# Editing an antibody Fv against an EthD domain-containing protein

The target, an EthD domain-containing protein from Mycosphaerellales (residues unprefixed): MASSSSEGAYVTVSYPRTSTLEFNTDYYVNNHLAIVDKHWRQFGLKGWTVVHFPEGDASGQHTQAILHFDNVQQFEKAMAANIPEVMEDLKNYSNELPVRWYGKVLGRSG

The starting Fv (heavy chain H:, light chain L:, each numbered sequentially): VH: QVQLQESGPGLVKPSQTLSLTCSFSGFSISDPFTGAGWIRQPSGKGLEWLAHINDLGSISYNPSLKSRLTISKDTSKNQVSLKITSVTAADTAVYFCAHLRKIGKGKEYWGQGTLVTVSS VL: DIQMTQSTSSLSASVGDRVTITCRASQSINKVLNWYQQKPGKAVKLLIYYASRLQSGVPSRFSGSGSGTDYTLTISSLQQEDFATYFCQQNLEVPYTFGQGTKLEIK

This is the structural model for those sequences.
């Protein structure tokens, strides 16, 4: 059952677990992602998932968001717009910057 | 303090490839939420955006020029480069590079520009 | 492509004047607009991003406003160093287009 439709893109935003990280997980999920969803819907943001990793797990990550866009170009447009409500909100939940990466969606079951 | 320096050939013959390099200091082109871009200005005319590249390696080109443009970065040298193939007199301009940031103070800084003349 | 129009190509003013420069987009750009200052022989300087946010190091006499298609740059009390050419740029859609520029000259 191969799809010939356009690919989507998943953008991962991950906060490494460091000895100095101070991260407000409740604000991130309930406030920051709401701001992101509000302002980036116009650029094709379809949804998001946030996960938390237990202390000591092999990934070395604390918290990770996965953002689903229609394609990588839509994510690029969202970043280029440099919307301050999104970009400057980081100080309200994290004292450290995330790492990011993205990939084209080759398939999913849901 | 962010500093940018464009470097280019000065004179290029028609049909050849124009190569430009932007070196910057004070920040890394690998820093999260950063990017670089190229803009040009023909003599006595307005500014024309050419290309951007970000910290993830994602690239955007001006569609009217896309088939002739290549932007790239060399993170070990902290440099961004632009190539324009098959140049004509219409490509004569001052070429500027810019450093872009999405987080923190100082969102955008430009170099002083370098003149490139396309002439036989 | 989104067209950016600065209807005034040249504007004369005196030191101390309040000056406004306008920029119109061919479609709504949701405040995704920058203002730049260009002087001969100098690096182009970002003044305002996202229609109204001041770039670091830019004097507070500069301000920006607008929404939808219509945007303005205001200099509240013109100084000698402010005589330059001013450009707007939309940053919503590729290609990221500039207005034609408004040259601010000494009266």

Every structure and binding effect described here is a computational prediction rather than a measurement.

## H:F33->E, H:I103->V and L:V32->L

Q: What do these three loop edits do together?

A: Predicted affinity decreases sharply, and the edits are dropped. Originally H:F33 lies against M79, M87, P98 and R100, H:I103 against M87 and L97, and L:V32 against A81. The mutant cannot be placed reliably, so its contacts are unknown. Introducing charge into a mostly nonpolar patch is one possible cause.

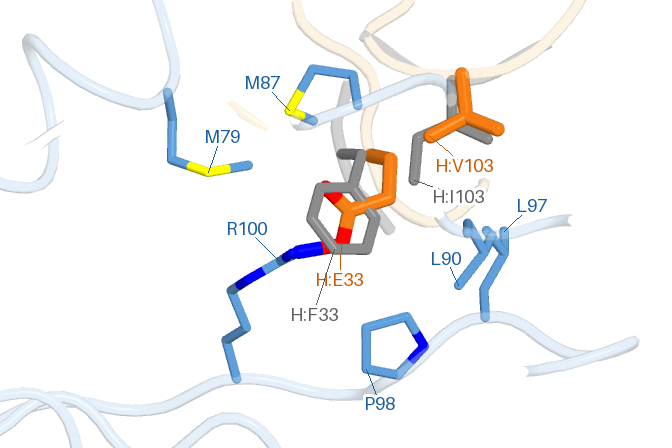
H:F33->E and H:I103->V, with old side chains gray, new ones orange, and target residues including M79, M87 and L97 blue. In every panel, a dashed line is a polar contact in that particular model; the text counts only contacts that most of the models share.

## H:F33->Q

Q: Can neutral glutamine replace this CDR-H1 ring?

A: The calculation strongly disfavors it, so phenylalanine stays. Glutamine still meets R100 but loses M79, M87 and P98. A new hydrogen bond from H:N54 to Y102 apparently cannot make up for the missing hydrophobic contact.

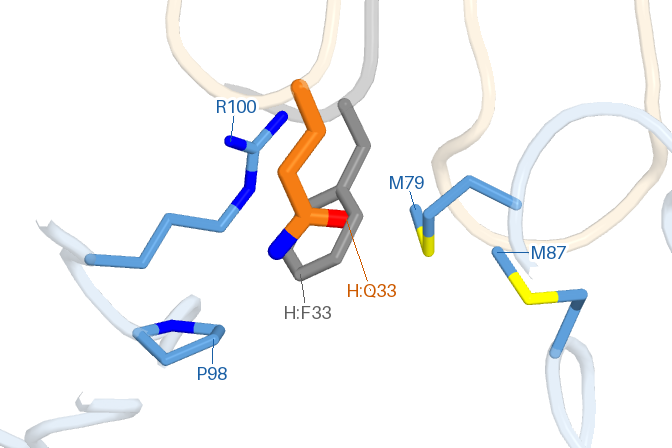
H:F33->Q beside M79, M87, P98 and R100.

## H:F33->E

Q: How does glutamate fare here on its own?

A: This mutant is far less likely to bind, by the model, and is discarded. No reliable bound arrangement emerges. Although an acid could in principle pair with R100, both polar replacements suggest that the neighboring methionines and proline need a broad nonpolar face.

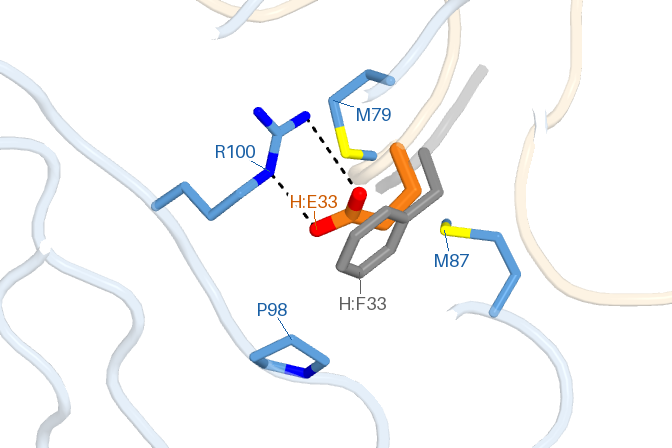
H:F33->E beside M79, M87, P98 and R100.

## L:N30->D

Q: What if this CDR-L1 amide becomes an acid?

A: Predicted affinity decreases, and asparagine is retained. Its hydrogen bond to Q42 fades to a glancing contact in the mutant, and L:Y96 loses contact with A80. Aspartate has a similar shape but lacks the amide's hydrogen-bond donor, which Q42 may need.

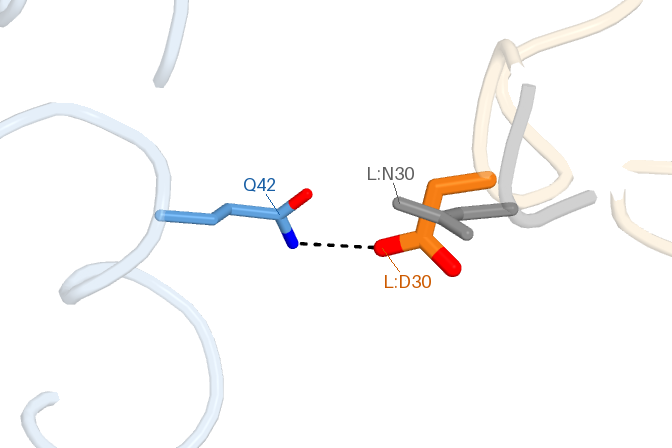
L:N30->D next to Q42.

## H:L56->F

Q: What does an aromatic ring do at this CDR-H2 position?

A: The edit is disfavored by the calculation and left out. Leucine rests against F75, R100 and Y102, whereas phenylalanine keeps the latter two and trades F75 for W101. The larger, flatter side chain may fit the space near F75 less well.

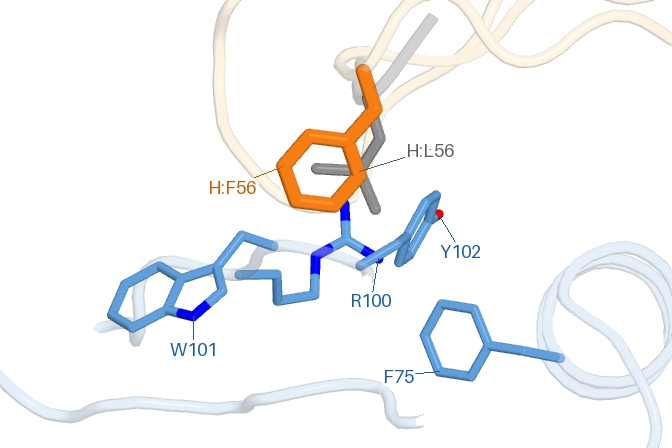
H:L56->F among F75, R100, W101 and Y102.

## H:P32->Q

Q: What follows when this CDR-H1 proline becomes glutamine?

A: Predicted affinity is about the same, so the start remains the best design so far. Proline touches L97, while glutamine meets V99 and hydrogen-bonds to the R100 backbone. Elsewhere H:N54 gains a hydrogen bond to Y102, but H:F33 loses M87, H:S58 its bond to E76, and H:K102 its contact with N82. Gains and losses seem to cancel.

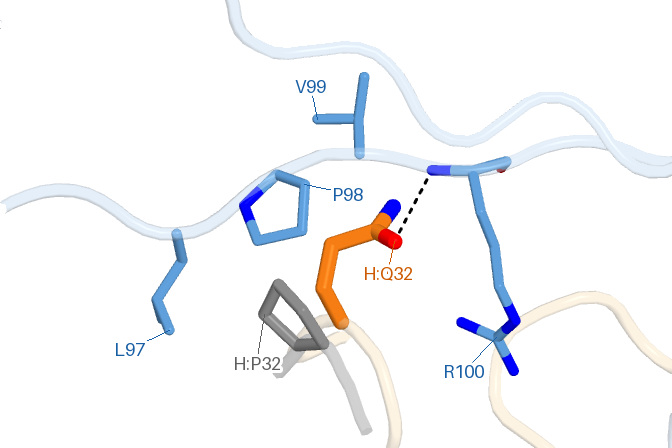
H:P32->Q alongside L97, P98, V99 and R100.

## L:E93->D

Q: Does shortening this CDR-L3 acid matter?

A: Predicted affinity increases, making this mutant the best design so far. Both acids form a salt bridge with K77, so the contacts do not explain the gain. Perhaps the shorter side chain gives up less freedom when it pairs.

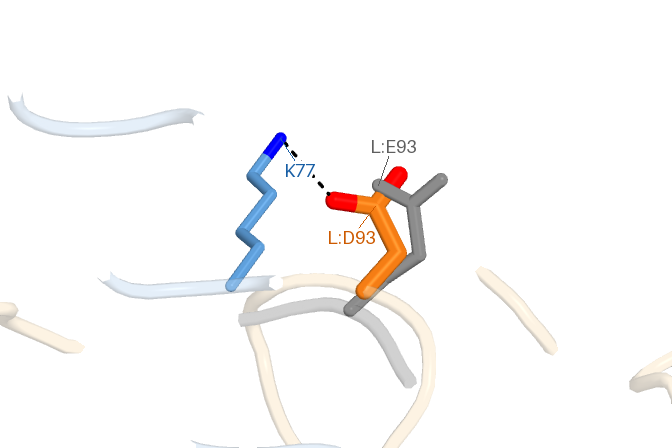
L:E93->D next to K77.

## L:V32->P, L:Y49->A and L:N91->Q

Q: How does the design respond to these light-chain edits?

A: It becomes much less likely to bind, by the model, and none is kept. Framework residue L:Y49 lies against P84 and hydrogen-bonds to E88, whereas alanine only grazes N82. L:P32 preserves the A81 contact, and L:Q91 remains as marginal to A80 and A81 as asparagine. H:I103 gains P98 and H:G104 bonds to the M87 backbone, while H:F33 loses M87. Removing the tyrosine is a plausible cost, but it is not tested alone.

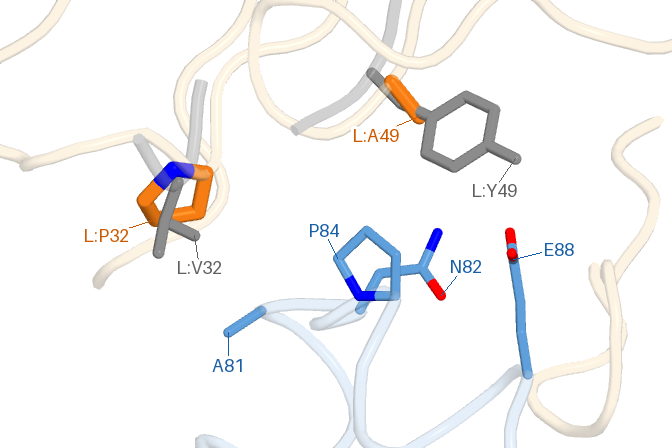
L:Y49->A and L:V32->P with A81, N82, P84 and E88.

## H:S58->Y

Q: What happens when this CDR-H2 serine grows into tyrosine?

A: The calculation favors the edit, which joins L:E93->D in the best design so far. Serine at this stage contacts only Y102, while tyrosine also reaches V72 and E76, probably helping by covering more of that helix. Elsewhere H:N54 bonds to Y102, H:G104 bonds to the M87 backbone and H:I103 gains P98, while H:F33 loses M87 and H:K102 loses N82.

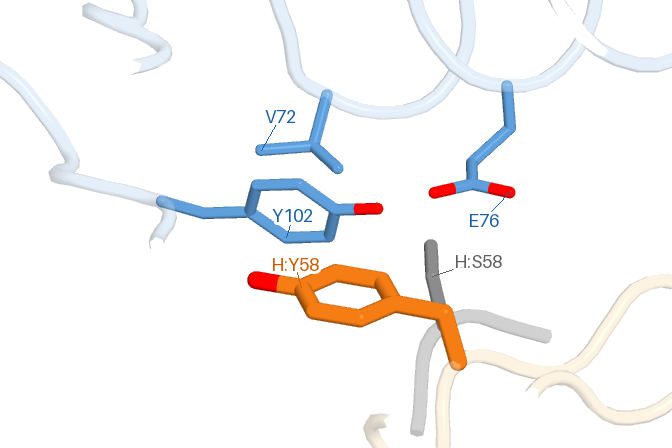
H:S58->Y with V72, E76 and Y102.

## H:G104->D

Q: What comes of giving this CDR-H3 glycine an acidic side chain?

A: The calculation is essentially indifferent, so glycine stays. Either residue forms a backbone-to-backbone hydrogen bond with M87. That bond needs no side chain, which may explain the tolerance in this setting.

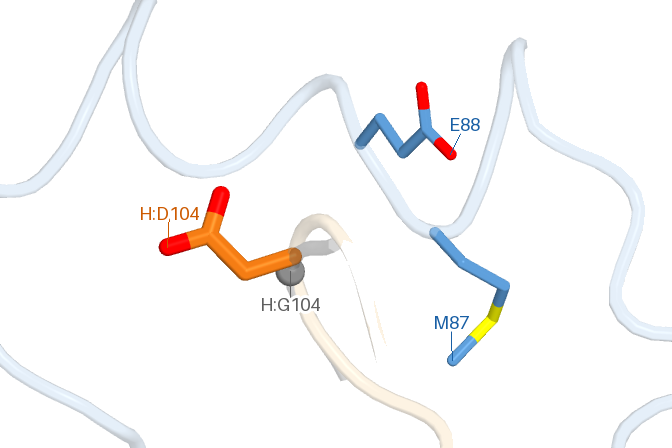
H:G104->D near M87 and E88.

## H:N54->H, H:R101->I and L:N91->W

Q: What is the combined effect of these edits in CDR-H2, CDR-H3 and CDR-L3?

A: Predicted affinity hardly moves, and the edits are not adopted. H:N54 hydrogen-bonds to E76 and Y102, but histidine engages only E76. H:I101 swaps a faint contact with L97 for one with N82. L:W91 settles against A80 as L:Y96 leaves it. H:F33 and H:K102 gain contacts while H:I103 loses P98, so the exchanges may offset one another.

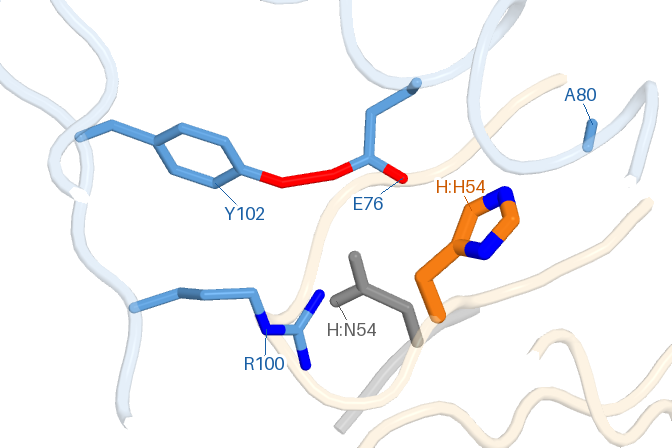
H:N54->H with E76, A80, R100 and Y102.

## H:F33->Y, H:G106->Y and L:R53->S

Q: How do two heavy-chain tyrosines and a CDR-L2 serine fare?

A: The mutant is more likely to bind, by the model, and becomes the best design so far. H:Y33 keeps M79, P98 and R100 and adds M87 and L97. In CDR-H3, H:Y106 reaches N82, where glycine has no lasting contact. L:S53 gives up arginine's salt bridge to E85 and most of its contact with P84. L:N91 gains a hydrogen bond to the A80 backbone, while H:N54, H:I103 and L:Y96 shed contacts. Wider aromatic coverage may outweigh the losses, though no single edit can be credited.

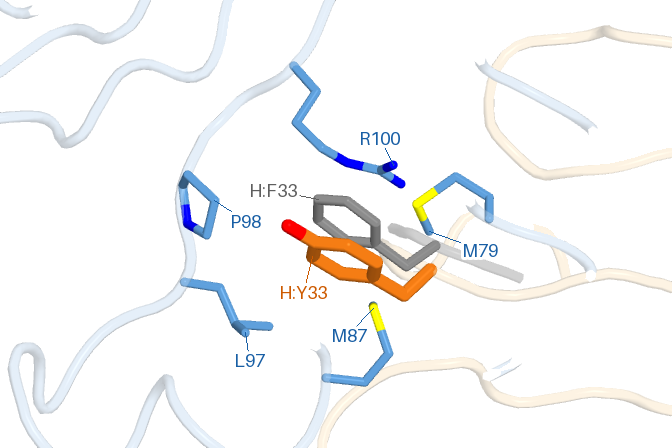
H:F33->Y among M79, M87, L97, P98 and R100.

## L:Y96->R

Q: Can arginine stand in for this CDR-L3 tyrosine?

A: Predicted affinity decreases, so tyrosine remains. Both residues merely brush A80, but in the mutant H:Y33 loses M87 and L97. The effect may be indirect, with L:Y96 helping to position the heavy-chain loops.

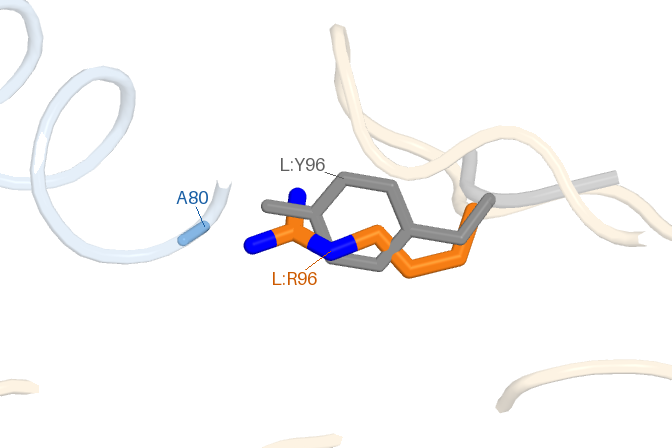
L:Y96->R near A80.

## H:Y106->N

Q: What if this CDR-H3 ring becomes a small amide?

A: The calculation disfavors the swap, and the ring stays. Asparagine hydrogen-bonds to N82 where tyrosine rests against it. H:K102 shifts from M79 to N82, and H:K105 loses E88. The ring's bulk may support the loop better than the hydrogen bond does.

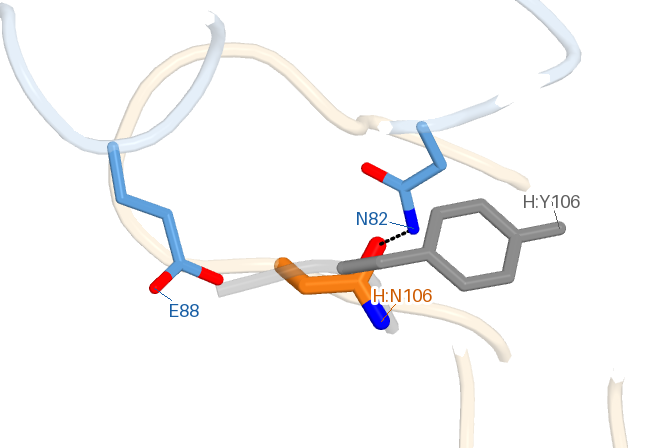
H:Y106->N with N82 and E88.

## L:V32->N

Q: How does a polar side chain do at this CDR-L1 position?

A: By the model, binding becomes less likely, and valine is kept. Valine sits against A81, whereas asparagine only skims A81 and F43. L:Y49 also loses its hydrogen bond to E88, and L:L92 its contact with F43. An amide probably suits this nonpolar spot poorly.

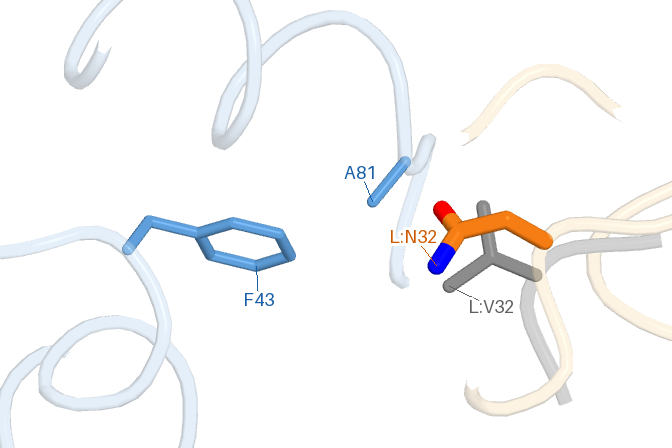
L:V32->N with F43 and A81.

## H:G104->D, L:N30->D and L:N91->G

Q: What results from combining two aspartates with a CDR-L3 glycine?

A: A large decrease in predicted affinity follows, and the mutant is set aside. Hydrogen bonds give way to faint contacts at each edited site: H:G104 with the M87 backbone, L:N30 with Q42, and L:N91 with the A80 backbone. H:P32 loses L97 and H:Y33 loses M87 and L97, although H:N54 and H:Y58 regain Y102. L:N30->D, disfavored alone earlier, probably contributes, but each edit's share is unknown.

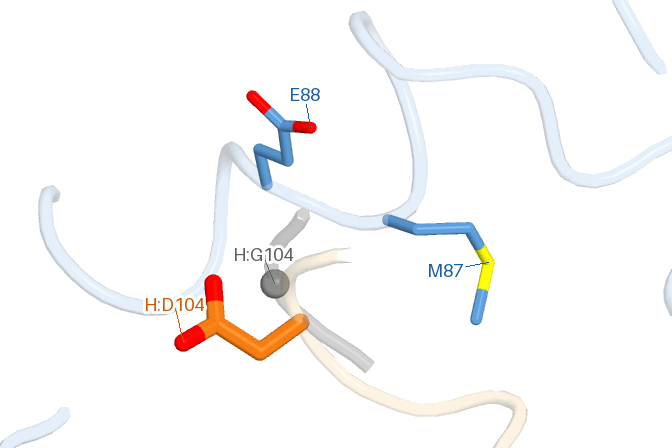
H:G104->D beside M87 and E88.

## The final design and what the target wants

The overall best design carries L:E93->D, H:S58->Y, H:F33->Y, H:G106->Y and L:R53->S. The calculation favors it far above the start and predicts its interface with confidence.

Its sequence: VH: QVQLQESGPGLVKPSQTLSLTCSFSGFSISDPYTGAGWIRQPSGKGLEWLAHINDLGYISYNPSLKSRLTISKDTSKNQVSLKITSVTAADTAVYFCAHLRKIGKYKEYWGQGTLVTVSS VL: DIQMTQSTSSLSASVGDRVTITCRASQSINKVLNWYQQKPGKAVKLLIYYASSLQSGVPSRFSGSGSGTDYTLTISSLQQEDFATYFCQQNLDVPYTFGQGTKLEIK

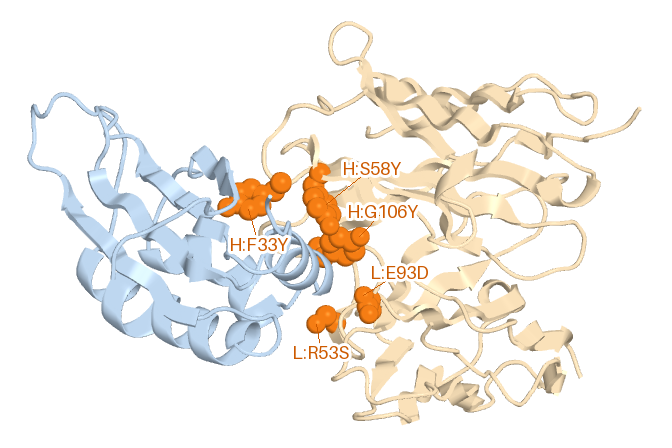
The whole final complex, with the target pale blue, the binder pale orange, and side chains that differ from the start as orange spheres.

The predictions favor an aromatic ring at H:33 over M79, M87, L97, P98 and R100, with tyrosines at H:58 against V72 and E76 and at H:106 against N82. They prefer leucine to phenylalanine at H:56, and valine to asparagine at L:32. Among the polar contacts, they favor a short acid at L:93 for K77 and an amide at L:30 for Q42. The favored design also retains the H:D55 salt bridge to R100 and hydrogen bonds from L:Y49 to E88 and L:N91 to A80, though none is tested alone.

The predictions argue against glutamate or glutamine at H:33, aspartate at L:30, asparagine at H:106 and arginine at L:96. Overall, they favor covering the target's nonpolar surface while preserving the polar pairings around it.